Q: The target is an HTH deoR-type domain-containing protein from Enterococcus.

Target sequence: MKVVIGGRIGMIENYIEKEIMRQVKLTEYLYECKKLVISDVAKRLDVSFNTIKRDFDRLVFQLEDYIVSYEITKTHMTVWFDTIYTRYDLIKQIYSYSKF

Starting binder: SNFSPEERREIARTFRAFMKQFGESASGVMEVTYEEVAAMSDSEAVDHLVRKVTSPDAEERRRRFAEEDPVLGEIFQDFMEIVQ

This is the structural model for those sequences.
């Protein structure tokens, strides 16, 4: 049976949306707490340690203009967001990458 | 393997979204950056995708993606199936 192209596109879009939602959650955790234990975040979000580290790299790239400074060690990650931006401003920026 | 203009637009948009979301991870295996794909026409983007998912080493590309992140491997497989 021939696979419907729209069905496959929908599956790809769902994978992308799940990745974006995880980015939103990580951003919210960092906004509220500033400093996170990487292993705890990985457990809470049900992904590998390395996945969370890649998420952090993506987050700081996407939010570069909103971040004063950041730090990542083997055990912790920390972000100091510019205080003029709200949680909503940060989340809106992340969703700007979900356009399709 | 021939797509309507509407199908090309949808595939190109999805390919660009994939490249945007997965950045450097996707760039190495697809041999193109998000910035390059974003600058392409829909037809050019689809042609690049088709070349990669139908190349003799397409299965090896899928394995490289899957080793980095199972989600990337699944997405590449879905692109392979769209072309078929």
């Amino acid at each position: 049976m021939k696979v419907v192209i729209g069905g496959r596109i929908g599956m790809i879009e769902n994978y992308i949306e799940k990745e974006i939602m995880r980015q939103v959650k990580l951003t919210e955790y960092l906004y509220e707490c500033k400093k996170l234990v990487i292993s705890d975040v990985a457990k809470r979000l049900d992904v590998s340690f390395n996945t969370i580290k890649r998420d952090f790299d993506r987050l700081v790239f996407q939010l570069e203009d909103y971040i004063v400074s950041y730090e990542i060690t083997k055990t912790h990650m920390t972000v100091w967001f510019d205080t003029i931006y709200t949680r909503y401003d940060l989340i809106k920026q992340i969703y700007s990458y979900s356009k399709f | 393997s021939n797509f309507s203009p509407e199908e090309r637009r949808e595939i190109a948009r999805t390919f660009r979204a994939f490249m945007k979301q997965f950045g450097e991870s996707a760039s190495g295996v697809m041999e193109v950056t998000y910035e390059e794909v974003a600058a392409m026409s829909d037809s050019e983007a689809v042609d690049h995708l088709v070349r990669k998912v139908t190349s003799p080493d397409a299965e090896e590309r899928r394995r490289r993606f899957a080793e980095e992140d199972p989600v990337l491997g699944e997405i590449f497989q879905d692109f392979m199936e769209i072309v078929q």

A: All structures and binding outcomes here are computed predictions, not laboratory measurements.

Q: Round 1 substitutes binder residues: D to Y at position 78, F to D at 79 and I to Y at 82. D78 forms a salt bridge with target R8, F79 touches target I12, and I82 meets target I5 and R8. What happens?

A: Predicted affinity is much lower, with no reliable pose. Placing a charge against greasy I12 may contribute, though the substitutions cannot be separated.

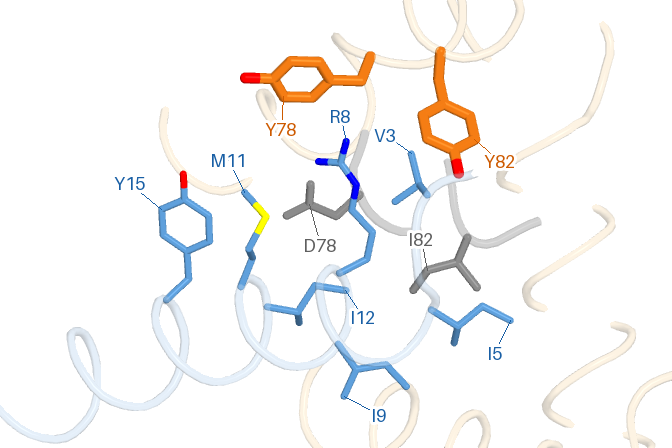
D78Y and I82Y overlaid on the earlier pose near target I5, R8 and I12, with old side chains gray, new ones orange and target residues blue. Throughout, dashed lines are the polar contacts of just the one model drawn; the text follows the consensus of the predictions, so the two can differ.

Q: Round 2 tries F to I at 3, K to Y at 20, E to S at 68 and I to V at 82. F3 and I82 touch target I5, K20 touches target Y97, and E68's backbone hydrogen-bonds to target R54.

A: Predicted affinity is far lower, and the binder's placement is uncertain. Smaller side chains may leave I5 poorly covered.

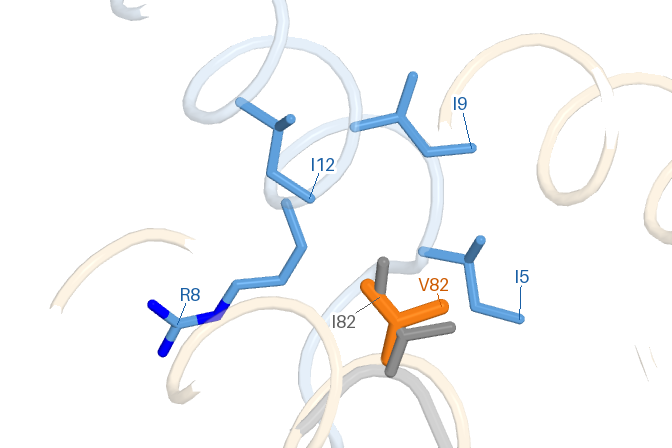
I82V overlaid on the earlier pose near target I5 and R8.

Q: Round 3 has K to R at 20, F to Y at 22 and E to H at 68. The originals contact target Y97, E19 and R54, respectively.

A: Predicted affinity is about unchanged, so the starting design remains the reference. R20 hydrogen-bonds to the target backbone at S96 and Y97, and Y22 to target E19. Lost backbone bonds from binder positions 21 and 68 may offset these.

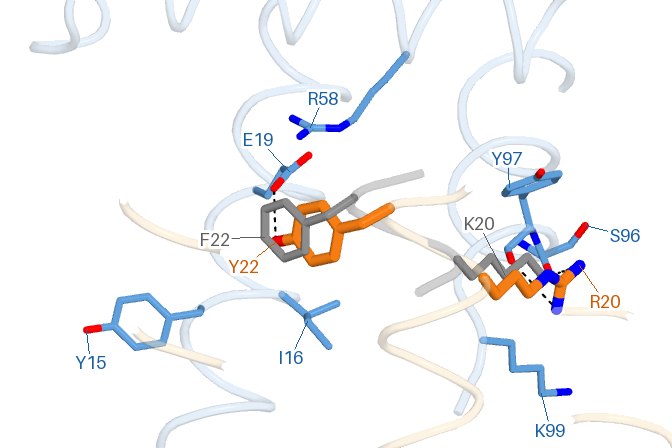
K20R and F22Y near target E19, S96 and Y97.

Q: Round 4 brings A to R at 17, E to R at 24 and F to L at 65. Only A17 has a steady contact, with target F100.

A: Predicted affinity is higher, and this becomes the reference. R17 lies against target I16 and pairs with target E17. R24 reaches target F61 and the backbone of target D57, while L65 makes no lasting contact. Long, positive side chains plausibly suit these acidic surroundings.

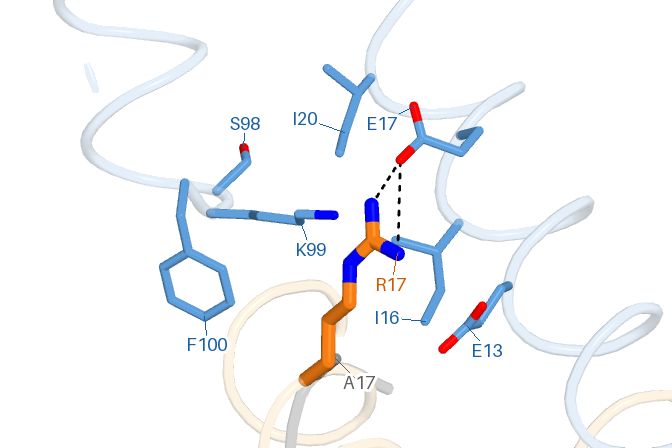
A17R near target I16 and E17.

Q: What about round 5, F to G at 22 and I to V at 75? F22 rests on target E19 and R58, I75 on target I12 and Y15.

A: The result is much lower predicted affinity. V75 keeps both partners, but G22 has none, and binder D69 loses its salt bridge to target R54. Glycine probably leaves a gap and loosens the helix.

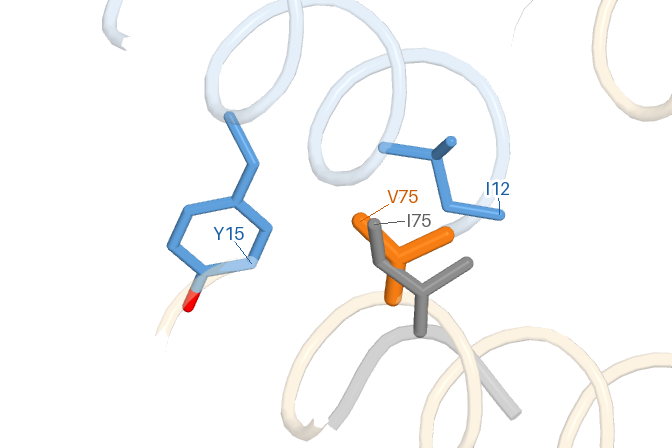
I75V near target I12 and Y15.

Q: Round 6 combines K to Y at 20, F to V at 22, R to Q at 24 and F to K at 79. The originals meet target Y97, E19 and R58, D57 and F61, and I12, in that order.

A: Predicted affinity is far lower, and no dependable complex emerges. Losing both phenylalanines could undermine packing.

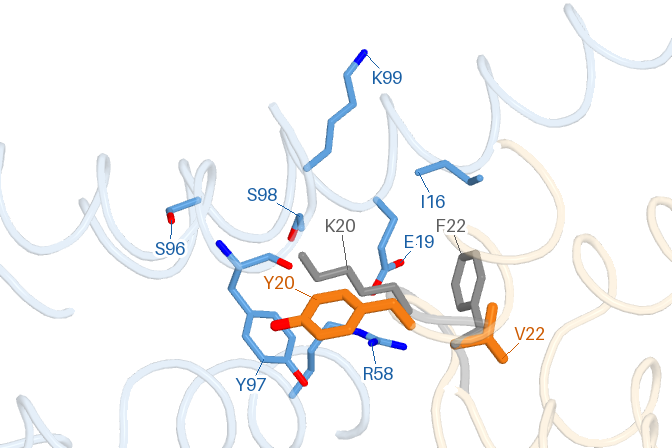
K20Y and F22V overlaid on the earlier pose near target E19, R58 and Y97.

Q: Round 7 returns R to A at 17 and R to E at 24, adding E to V at 68 and D to L at 78. The arginines engage target E17 and D57, E68 grazes target R54, and D78 pairs with target R8.

A: Predicted affinity is essentially level, and the reference stays. The arginines' polar contacts vanish, while L78 nestles against target R8, M11, I12 and Y15. Better hydrophobic packing may compensate.

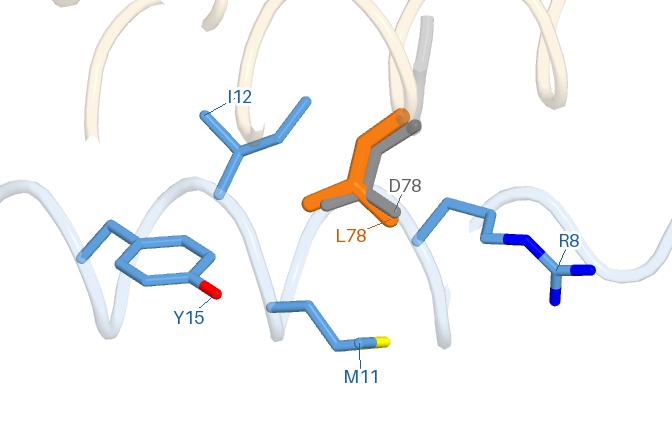
D78L near target R8, M11, I12 and Y15.

Q: Round 8 makes Q to L at 21, D to S at 78 and F to V at 79. Q21 touches target I16 and E19, and the others both touch target I12.

A: Predicted affinity is much lower. L21 shifts to target I20 and Y97, S78 retains only I12, and V79 hardly reaches it. Binder I75 loses I12 too, suggesting an underfilled patch.

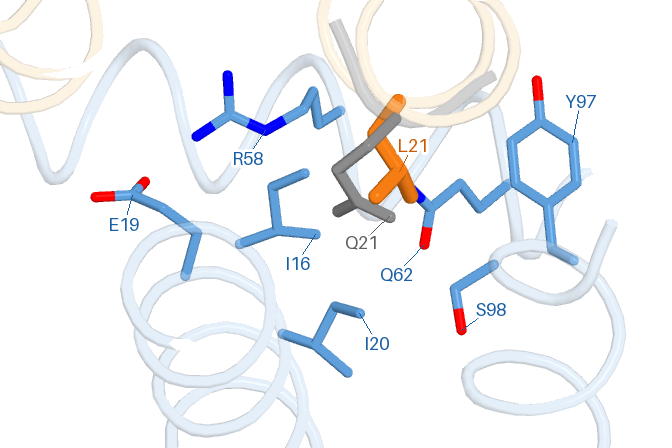
Q21L near target I16, E19, I20 and Y97.

Q: Round 9 pairs F to L at 22 with F to D at 79, replacing the rings against target E19, R58 and I12.

A: Far lower predicted affinity follows, without a trustworthy pose. Aspartate likely suits the hydrophobic surface poorly, and leucine may not replace a flat ring.

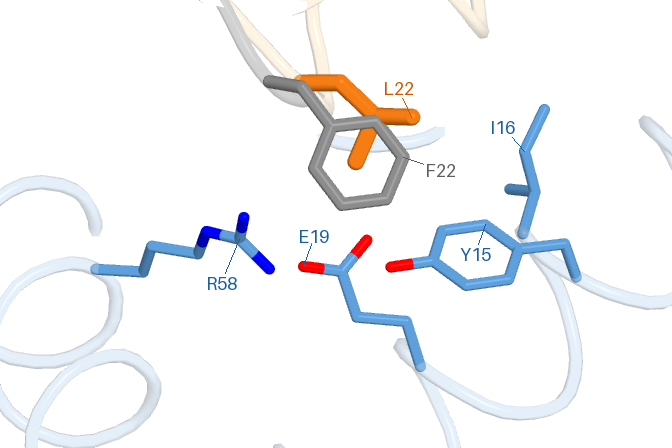
F22L near target E19 and R58.

Q: Round 10 is E to D at 10 and F to V at 79. E10 brushes target I9, and F79 sits on target I12.

A: Predicted affinity is much lower. D10 still brushes I9, but V79 scarcely meets I12, and contacts elsewhere disappear. Since the substitution at 10 is mild, the missing ring is the likelier cause.

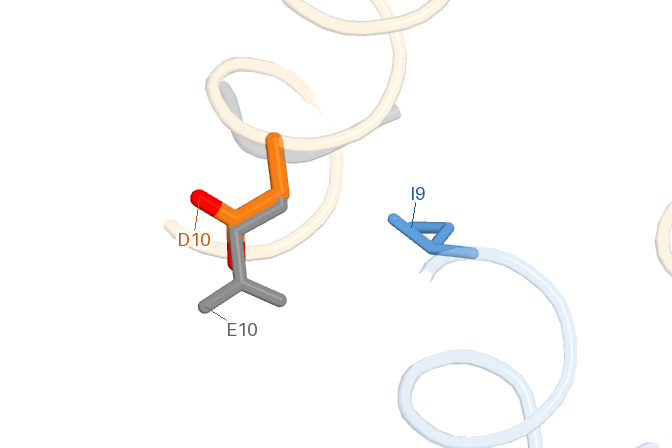
E10D near target I9.

Q: Round 11 tries F to E at 18, R to T at 24 and E to I at 74. F18 grazes target I16, R24 engages target D57 and F61, and E74 touches target Y15.

A: Predicted affinity is far lower, with the pose unresolved. F18 might support the binder's own fold, but the contacts do not settle the cause.

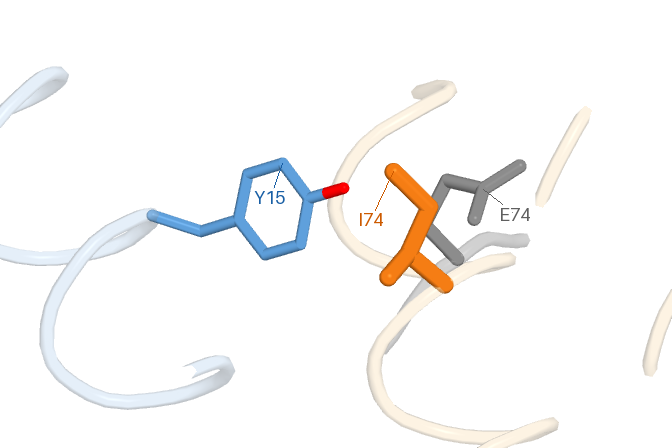
E74I overlaid on the earlier pose near target Y15.

Q: Round 12 takes S to D at 25 and D to L at 78. S25 has no steady partner, while D78 touches target M11 and I12 and pairs with target R8.

A: Predicted affinity is higher, and both substitutions enter the reference. D25 forms a salt bridge with target R58, and L78 covers target M11, I12 and Y15. Together they seem to outweigh the lost bridge to R8.

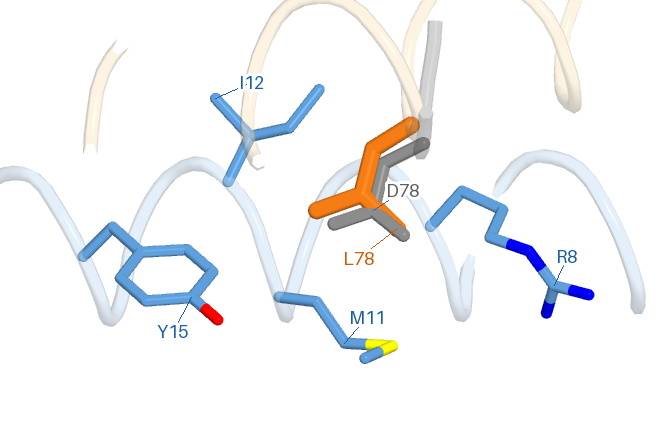
D78L beside target R8, M11, I12 and Y15.

Q: Round 13 has E to N at 74 and E to F at 81. E74 leans on target Y15, and E81 pairs with target R8.

A: Predicted affinity is much lower, and no clear binding mode appears. With D78 gone, E81 may be needed to balance R8's charge.

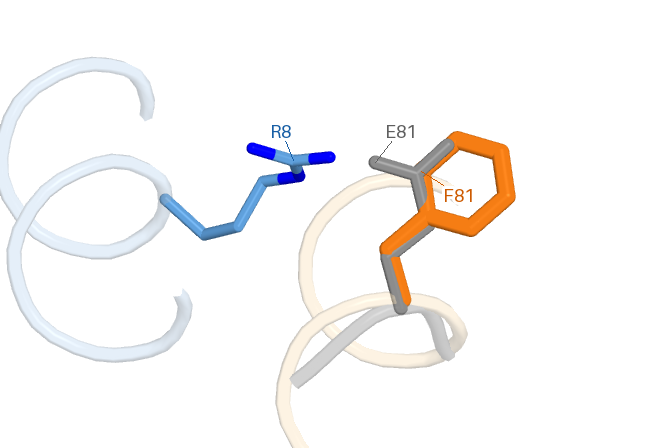
E81F overlaid on the earlier pose near target R8.

Q: Round 14 makes E to V at 6, E to G at 7, K to S at 20 and L to F at 78. E6 grazes target K2, and the others touch target I5, Y97 and the I12 patch, respectively.

A: Predicted affinity is far lower. V6 and G7 lack steady contacts, S20 only hydrogen-bonds to Y97's backbone, and F78 keeps the patch and adds target R8. Lost packing or a glycine-weakened helix could be responsible.

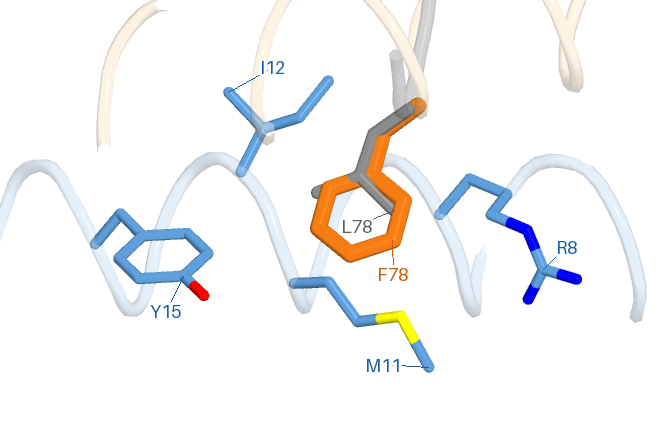
L78F near target R8, M11, I12 and Y15.

Q: Round 15 is E to F at 7, R to L at 24 and D to L at 69. E7 touches target I5, R24 pairs with target D57, and D69 with target R54 and R58.

A: Predicted affinity is lower. F7 meets target I9, L24 keeps target F61, and L69 touches target T51 and R54. This packing apparently cannot replace the salt bridges, even though binder E68 picks up R54.

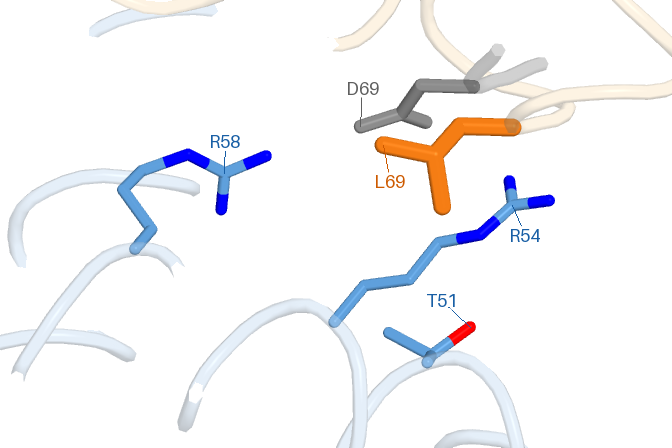
D69L near target T51, R54 and R58.

Q: Round 16 brings T to V at 14, Y to R at 34, E to K at 68 and M to R at 80. T14 touches target I9 and I12, E68 skims target R54, and the others have no steady partner.

A: Higher predicted affinity makes this the reference. V14 keeps both isoleucines, which plausibly prefer its methyl group to a hydroxyl. R34 reaches target Y97, and binder E6 and E7 gain target M1. K68 and R80 add little contact, and no single substitution can be credited.

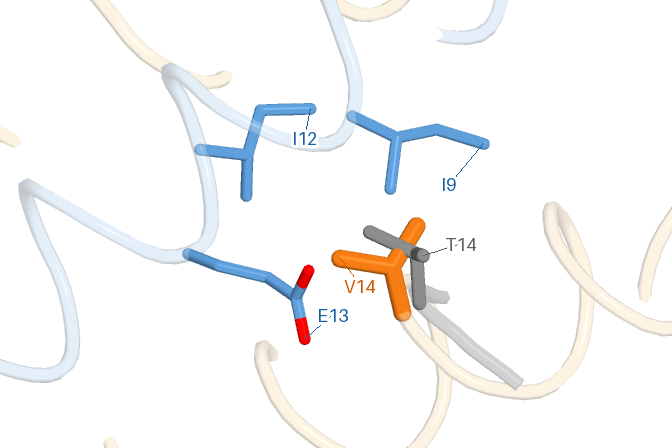
T14V near target I9 and I12.

Q: Round 17 tries K to R at 20, R to P at 24 and D to A at 25. K20 rests on target Y97 and F100, while R24 and D25 pair with target D57 and R58.

A: Predicted affinity is lower. R20 keeps both rings and P24 touches target F61, but both salt bridges go. That loss, and proline in a helix, probably matter more than R20, which was tolerated earlier.

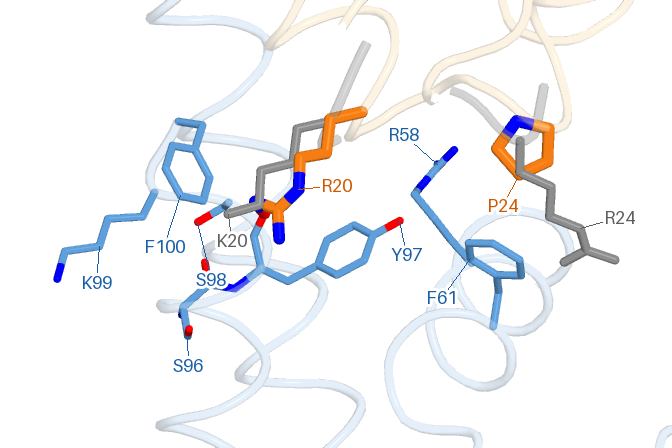
K20R and R24P near target F61, Y97 and F100.

Q: Round 18 combines E to A at 10, R to S at 17, R to S at 24 and V to A at 71. The originals contact target M1, E13 and E17, D57, and Y15, in that order.

A: Predicted affinity is much lower. A10 grazes target I9, S17 touches target F100, S24 has no steady partner, and A71 keeps Y15. Short side chains presumably cannot replace the arginines' charge and reach.

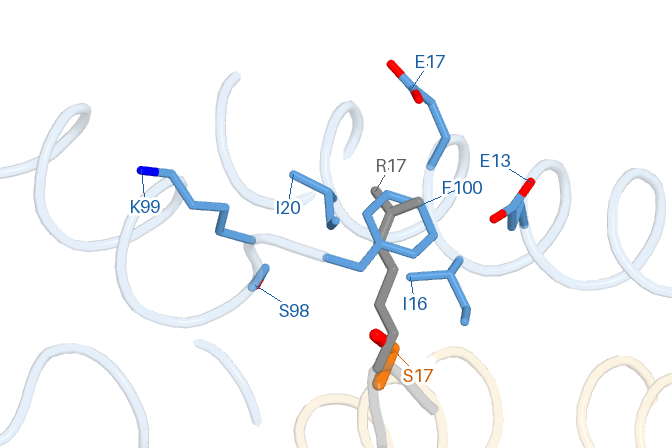
R17S near target E13, E17 and F100.

Q: Which design is best overall?

A: The round 16 design, which also carries the substitutions from rounds 4 and 12. Its pose is confidently modelled, and its predicted affinity is much higher than the starting binder's.

Final sequence: SNFSPEERREIARVFRRFMKQFGRDASGVMEVTREEVAAMSDSEAVDHLVRKVTSPDAEERRRRLAEKDPVLGEIFQLFREIVQ

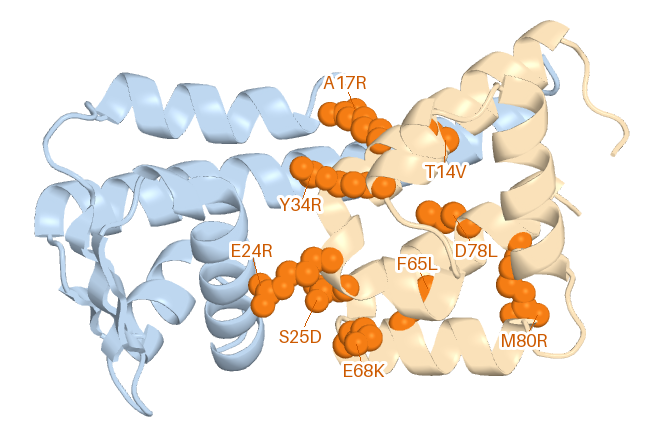
The final complex, with the target pale blue, the binder pale orange and side chains that differ from the start as orange spheres.

Q: What does this target want from a binder?

A: The predictions favor hydrophobic side chains over target I5, I9, M11, I12 and Y15, supplied by binder F3, V14, I75, L78, F79 and I82. They also favor an aromatic ring at binder position 22 and a long, positive side chain at 20 against target Y97.

Around that packing, they favor complementary charges: binder R17 for target E13 and E17, R24 for target D57, D25 and D69 for target R58 and R54, and E81 for target R8.

They disfavor small or charged residues at binder position 79, non-aromatic ones at 22, glycine or proline in the first helix, and dropping salt bridges without compensation. Because the substitutions came in groups, each individual preference remains an inference.